The starting design is a 92-residue minibinder that lays a four-stranded sheet and a neighboring loop against its target, a putative peptidyl-prolyl cis-trans isomerase from Staphylococcus epidermidis. Every structure and binding outcome described here is computed, not measured.

Target: MTNYPQLNKEIQDNEIKVVMHTNKGDMTFKLFPDIAPKTVENFVTHSKNGYYDGVTFHRVINDFMVQGGDPTATGMGGESIYGSAFEDEFSLEAFNLYGALSMANAGPNTNGSQFFIVQMKEVPENMLSQLADGGWPQPIVEAYGEKGGTPWLDQKHTVFGQLIEGESTLEDIANTKVGAQDKPVYDVVIESIDVEE

Starting design: LSEEAIELLKKVVSIIRNGEPEDIPEDLRKLLKERGAENIFIIENKKGKVFAFFDFEGKMFLVYALIFEEEREVRASPVGEADPDIEDAVNQ

The predicted pose of the binder on its target:
């Protein structure tokens, strides 16, 4: 029915369910292989092979996002399954809404293994009106207004999934004490990622 | 980073570190627009956390702080992967 898979918590036949188990609790996402096929393959393959096991959320900025997926925990590391950086997979169907699972990068077409989960809970009212004028779909503008997100990242970071359960875990991670470079004082660790196909 | 980007970052940091809370959003917008930054988004929440997102010379930047504190710890970062040059600019 809807062309916007993030607005529906039900997992469709063309979507993949994953459960990320962290030392702060679990988060369940649905992934969008039809929207971001290379990105989803990269994430799922790394998850199944244990690439993310023991990897931390090395950069946490409360009221914005939580970022992980770098086995070096420096913010400069992580590799794709393809042996090199790979292209962005932007969509007019997926957006950096609250709870979006999105790829970190170092500019256009530089995707590796790093990802972030959007945690910003508010989009300013004047920005919402500009999104509507700028051609964002009305259901998406409404979702940004109701739940928050980072619309200025749209078309700059590949969105490949959406949190459907575990908002309390996301909030607990986002509220962790951080030190220099926004690194958690006590590691927030991905213990494993279960992929349900 | 270019010298222009570093100088812009230092000016953004100075406004957030030293400015009056009610003036900071407009002062940031004015500076960033005058210097040719694009995609400027200044976000302030009820806790007094101010985020300045902007594009300059093909890079997206974030500078943020809690502005209700007397001594503001201003942090800057690229949006995405780490860049140590940005940390150096904030610390000067």
């Amino acid at each position: 029915m809807t062309n916007y898979p993030q607005l529906n918590k039900e997992i469709q036949d063309n979507e993949i369910k994953v459960v990320m188990h962290t030392n702060k609790g679990d988060m369940t996402f649905k992934l969008f292989p039809d929207i971001a096929p290379k990105t989803v393959e990269n994430f799922v393959t790394h998850s199944k092979n244990g690439y993310y096991d023991g990897v931390t959320f090395h950069r946490v900025i409360n009221d914005f996002m939580v970022q992980g997926g770098d086995p070096t925990a420096t913010g400069m590391g992580g590799e794709s399954i393809y042996g090199s950086a790979f292209e962005d997979e932007f969509s007019l169907e997926a957006f950096n809404l609250y709870g979006a699972l999105s790829m970190a990068n170092a500019g256009p077409n530089t995707n590796g293994s790093q990802f972030f989960i959007v945690q910003m809970k508010e989009v300013p009212e004047n920005m919402l009106s500009q999104l509507a004028d700028g051609g964002w779909p009305q259901p998406i503008v409404e979702a940004y207004g109701e739940k928050g997100g980072t619309p200025w990242l749209d078309q700059k970071h590949t969105v490949f999934g959406q949190l459907i359960e575990g908002e309390s875990t996301l909030e607990d991670i986002a509220n962790t004490k951080v030190g220099a470079q926004d690194k958690p004082v006590y590691d927030v660790v991905i213990e494993s990622i279960d992929v349900e196909e | 980073l270019s010298e222009e980007a570093i100088e812009l970052l230092k000016k953004v940091v100075s406004i957030i570190r030293n400015g009056e809370p009610e003036d900071i959003p407009e002062d940031l917008r004015k500076l960033l627009k005058e210097r040719g930054a694009e995609n400027i988004f200044i976000i302030e929440n009820k806790k007094g956390k101010v985020f300045a997102f902007f594009d300059f010379e093909g890079k997206m930047f974030l500078v943020y702080a809690l502005i209700f504190e007397e001594e503001r710890e201003v942090r800057a970062s690229p949006v995405g992967e780490a860049d140590p040059d940005i940390e150096d600019a904030v610390n000067q």

The binder's Phe41, Ile43, Phe51, Phe53 and Leu62 cover a hydrophobic patch formed by the target's Phe64, Met120, Pro124, Met127 and Trp152. Salt bridges reach the target's Asp63, Lys156 and Asp182, while the binder's fourth strand and following loop make backbone hydrogen bonds to target Arg59, Gln67, Gly75 and Asn105.

## Variant 1: F41I and Y64K

Together, F41I and Y64K bring a large predicted loss. On the first strand, isoleucine still touches target Met127 and Trp152. On the third, lysine forms a salt bridge with target Asp182 but gives up tyrosine's packing against that residue and Ile61. Losing either aromatic ring could be responsible.

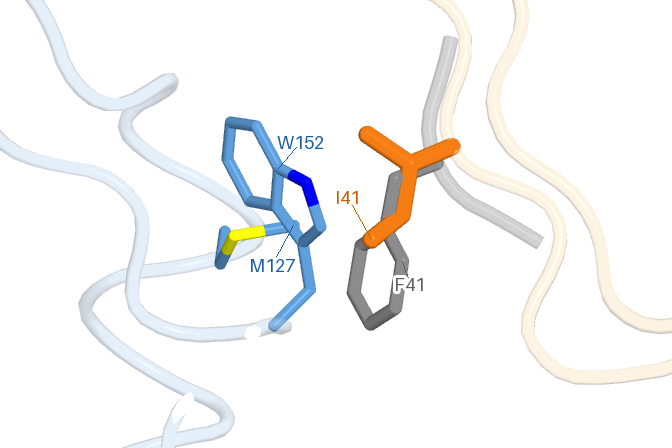
F41I beside target Met127 and Trp152, with the old side chain gray, the new one orange and target residues blue. The close-ups each come from a single predicted structure, whose polar contacts are dashed; only those that persist from model to model count as bonds in the text.

## Variant 2: E81P

The loop swap E81P leaves predicted affinity about the same and is not kept. Proline, which has no backbone NH, retains contact with target Ala106 but loses Gln114 and the backbone hydrogen bond with Asn105. New contacts elsewhere, including binder Lys46 with target Glu122, may compensate.

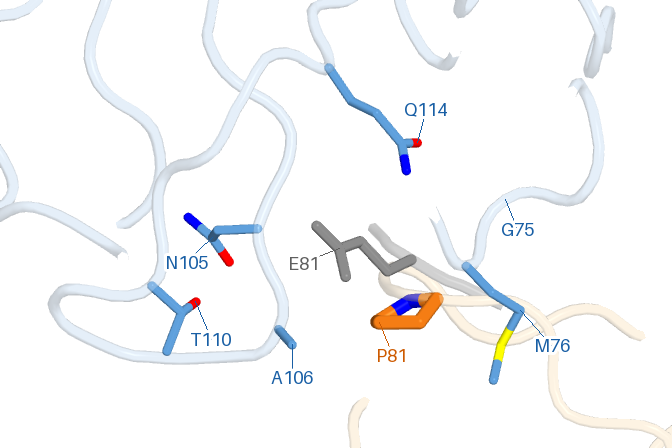
E81P with target Asn105, Ala106 and Gln114.

## Variant 3: L62M and R75Y

With L62M and R75Y, the binder underperforms the starting design in silico. Methionine on the third strand reaches target Ile61 as well as Phe64. On the fourth, tyrosine only grazes target Asp182, whereas arginine pairs with its charge and hydrogen-bonds to the Gly179 backbone. Neither swap is tested alone, so the cause is uncertain.

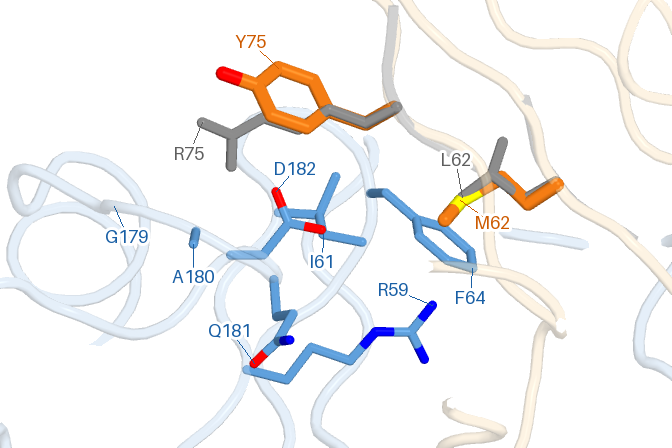
L62M and R75Y with target Ile61, Phe64, Gly179 and Asp182.

## Variant 4: P78Y and E81K

Combining P78Y with E81K is computed to be unfavorable, so the starting design stands. Tyrosine on the fourth strand adds packing and a hydrogen bond with target Arg59, and lysine trades target Gln114 for the Thr110 backbone. Losses elsewhere, including binder Phe51 against target Phe64, may outweigh these additions.

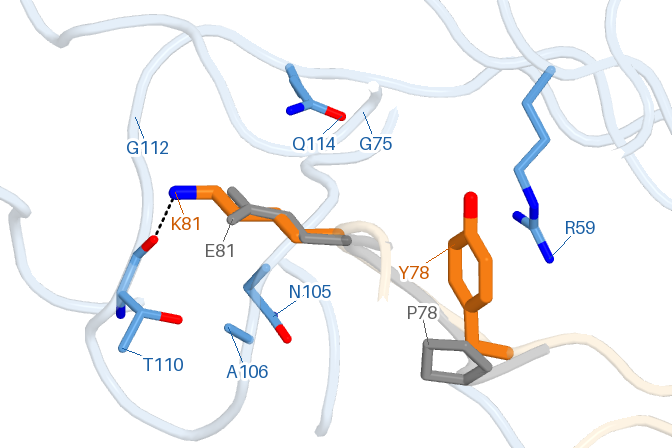
P78Y and E81K with target Arg59, Asn105, Thr110 and Gln114.

## Variant 5: R75N and P78E

R75N with P78E yields a predicted gain and becomes the best design so far. Asparagine gives up arginine's bonds to target Gly179 and Asp182, while glutamate keeps proline's backbone hydrogen bond to target Arg59. The contacts do not explain the gain, although a more negative strand might suit that nearby positive charge.

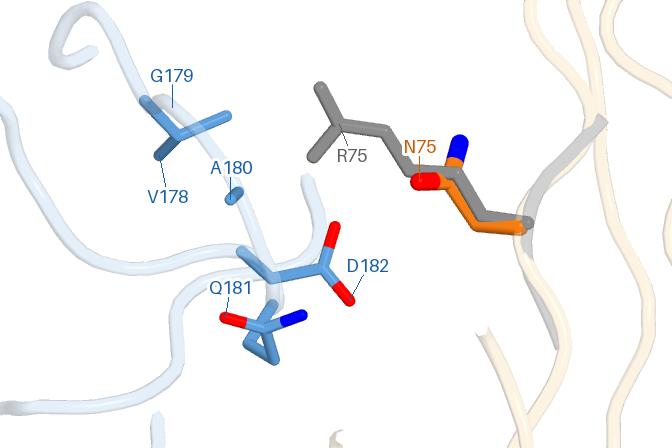
R75N with target Gly179, Gln181 and Asp182.

## Variant 6: F41Y

F41Y makes no appreciable predicted difference and is set aside. Tyrosine rests against target Met127 and Trp152 just as phenylalanine does, and its hydroxyl finds no hydrogen-bond partner on the target.

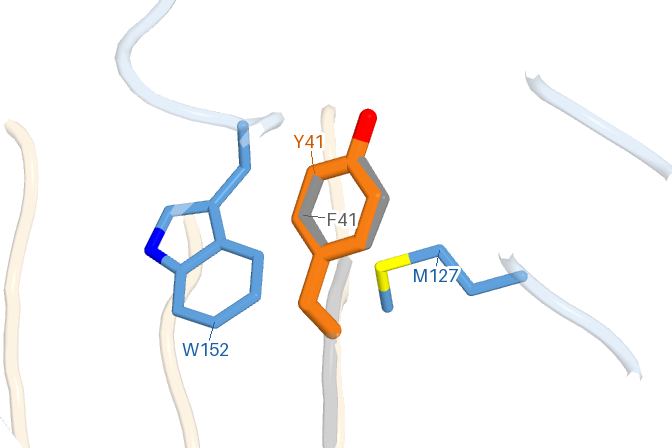
F41Y with target Met127 and Trp152.

## Variant 7: M60E

By the model, M60E is more likely to bind than the best design so far, and it is carried forward. Methionine on the third strand lies against target Leu153 and Lys156. Glutamate loses the leucine but forms a salt bridge with Lys156 and a hydrogen bond with target His157. This isolated swap suggests that a carboxylate suits these polar neighbors better than a hydrophobic chain.

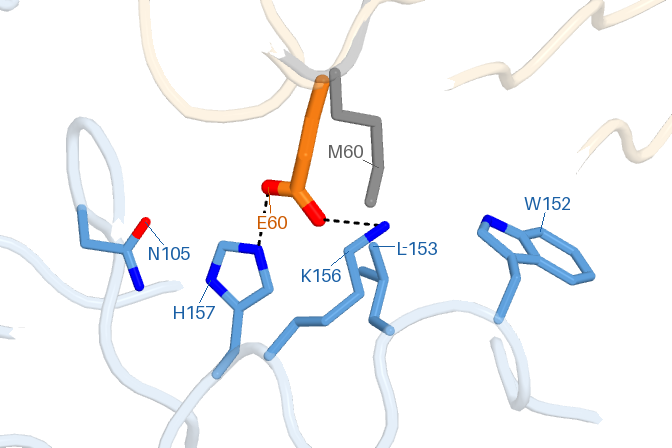
M60E with target Leu153, Lys156 and His157.

## Variant 8: K46R

K46R is computed to be neutral and is dropped. The original loop lysine has no lasting target contact, whereas arginine forms a salt bridge with target Glu122. That pairing may be offset by the cost of shedding water, or by binder Asn45 losing its hydrogen bond to target Asp63.

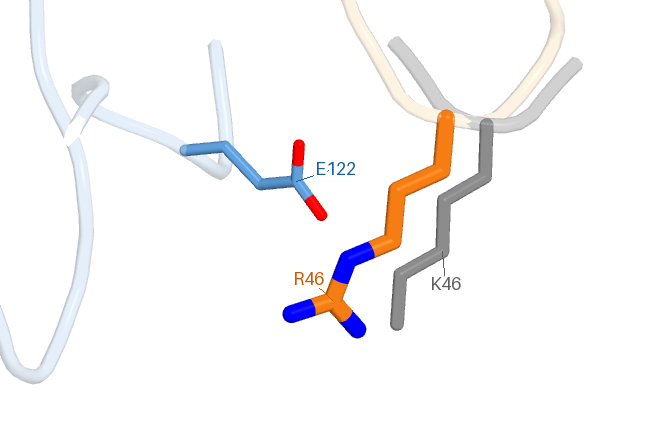
K46R with target Glu122.

## Variant 9: G80T and A82S

The loop swaps G80T and A82S roughly match the best design so far in silico, and the pair is not adopted. Threonine keeps glycine's backbone bond to target Gln67, nestles against Ala104, Phe116 and His157, and hydrogen-bonds to the Asn105 backbone. Serine exchanges alanine's contact with target Gln181 for Thr74 and Gly75. Why the richer interface earns nothing is unclear.

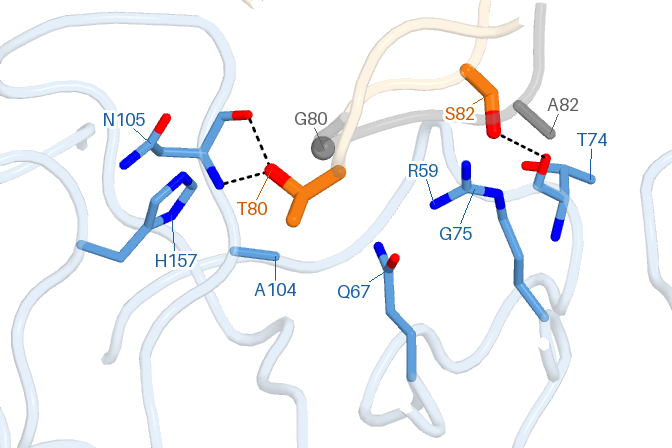
G80T and A82S with target Gln67, Thr74, Gly75, Ala104, Asn105 and His157.

## Variant 10: G80T and E81Q

Predicted affinity is higher when G80T comes with E81Q, and both join the best design so far. Threonine repeats its contacts from variant 9. Glutamine settles against target Ala106, which glutamate by now only brushes. Filling the space beside glycine plausibly helps, but the preceding variant suggests that any benefit depends on the neighboring loop residues.

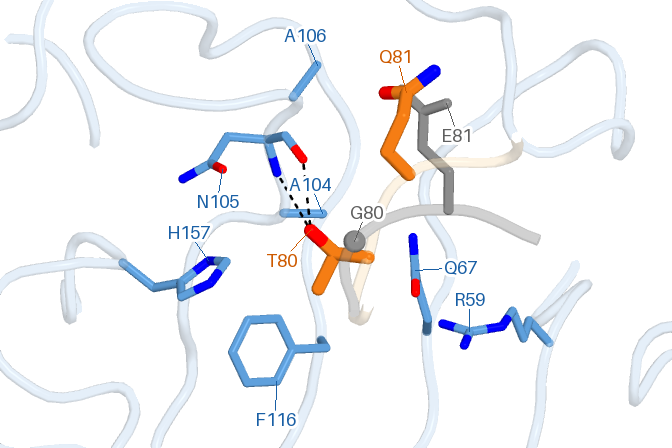
G80T and E81Q with target Ala104, Asn105, Ala106, Phe116 and His157.

## Variant 11: F41H and A82S

F41H plus A82S gives neither a predicted gain nor a loss, and neither is retained. Histidine preserves phenylalanine's contacts with target Met127 and Trp152, and serine, like alanine, touches target Gly75. Both sites seem to tolerate added polarity.

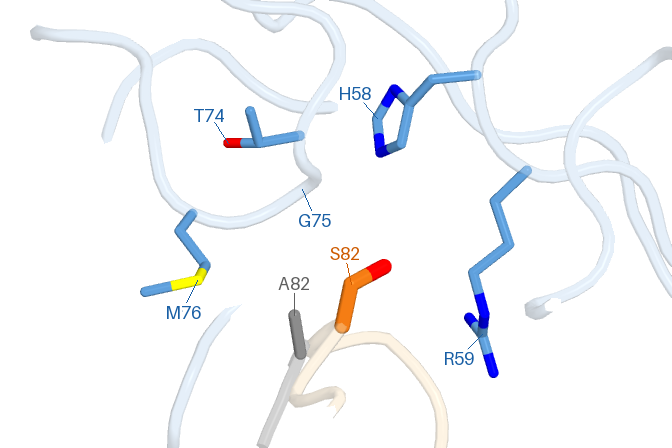
A82S with target Thr74, Gly75 and Met76.

## Variant 12: I43V and N45R

With I43V and N45R on the first strand, the binder is about as likely to bind, by the model, so the best design so far stands. The smaller valine still reaches target Met120, Pro124 and Trp152. Arginine replaces asparagine's hydrogen bond to target Asp63 with salt bridges to Asp63 and Glu122. Binder Lys47 loses its own bridge to Asp63, so one positive group may simply be displacing another.

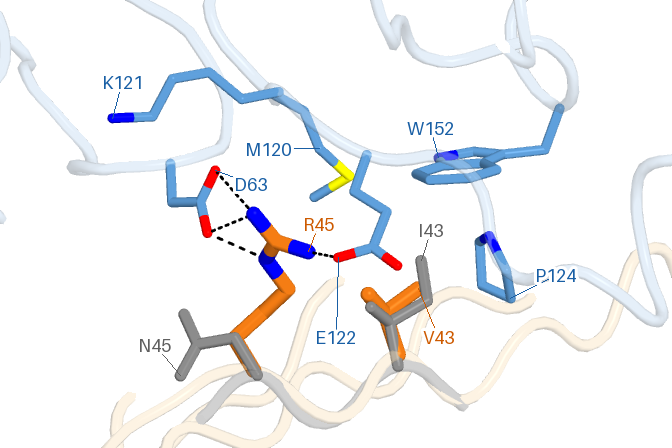
I43V and N45R with target Asp63, Met120, Glu122, Pro124 and Trp152.

## Variant 13: F53I

Predicted affinity is far lower with F53I, which is discarded. From the second strand, phenylalanine spans target Phe64, Met120 and Trp152, while isoleucine reaches only Trp152. Binder Glu60 also loses packing against target Lys156 and His157. Hydrophobic character alone appears insufficient here, probably because the patch needs the ring's reach and flat face.

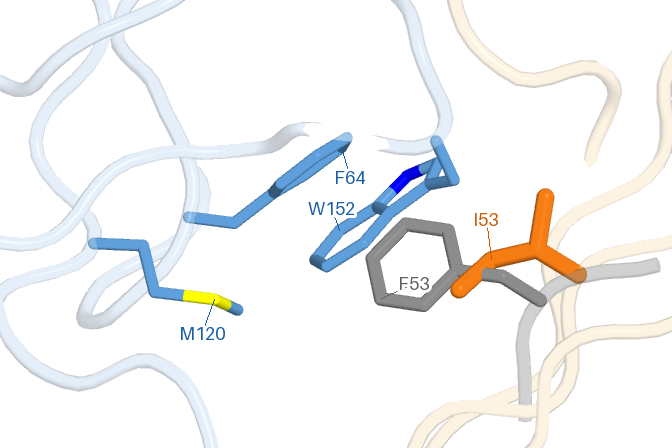
F53I with target Phe64, Met120 and Trp152.

## Variant 14: F41Y and I43L

F41Y with I43L performs on a par with the best design so far in silico and is not kept. Tyrosine maintains contact with target Met127 and Trp152, and leucine with Met120, Pro124 and Trp152. These conservative swaps apparently cover the patch about as well as the originals.

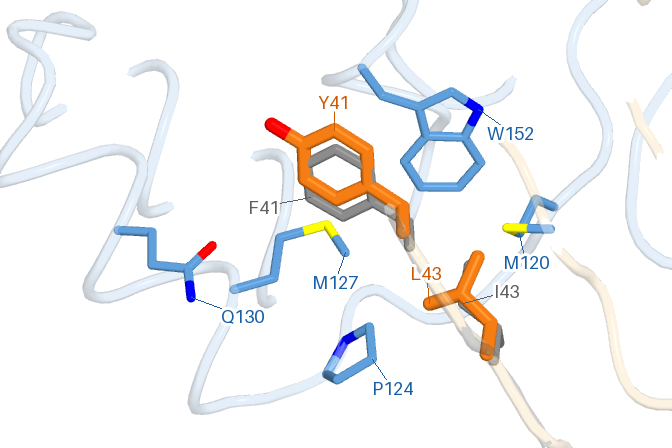
F41Y and I43L with target Met120, Pro124, Met127 and Trp152.

## The resulting design

The best design overall is variant 10, which carries M60E, R75N, P78E, G80T and E81Q. It shows a large predicted gain over the start, and its interface is modelled with confidence.

Final design: LSEEAIELLKKVVSIIRNGEPEDIPEDLRKLLKERGAENIFIIENKKGKVFAFFDFEGKEFLVYALIFEEEREVNASEVTQADPDIEDAVNQ

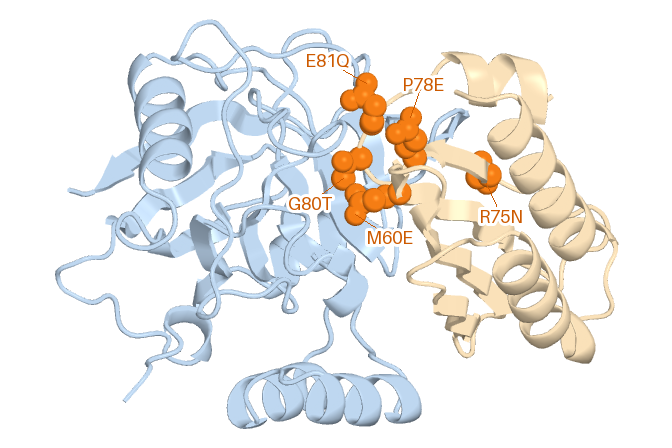
The final complex, with the target pale blue, the binder pale orange and side chains that differ from the start as orange spheres.

## What this target wants

The predictions favor a hydrophobic sheet face over target Phe64, Met120 and Trp152, with an aromatic ring at binder position 53. Nearby positions look more forgiving: 41 accepts phenylalanine, tyrosine or histidine, and 43 accepts isoleucine, valine or leucine.

Around that core, they favor glutamate at binder position 60, facing target Lys156 and His157. The binder's Thr80 with Gln81, and Asn75 with Glu78, are supported only as pairs, in a stretch whose backbone bonds to target Arg59 and Gln67.

The predictions argue against isoleucine at 53 and against the combinations F41I with Y64K, L62M with R75Y, and P78Y with E81K. Extra arginines reaching toward target Asp63 or Glu122 add salt bridges without any computed benefit.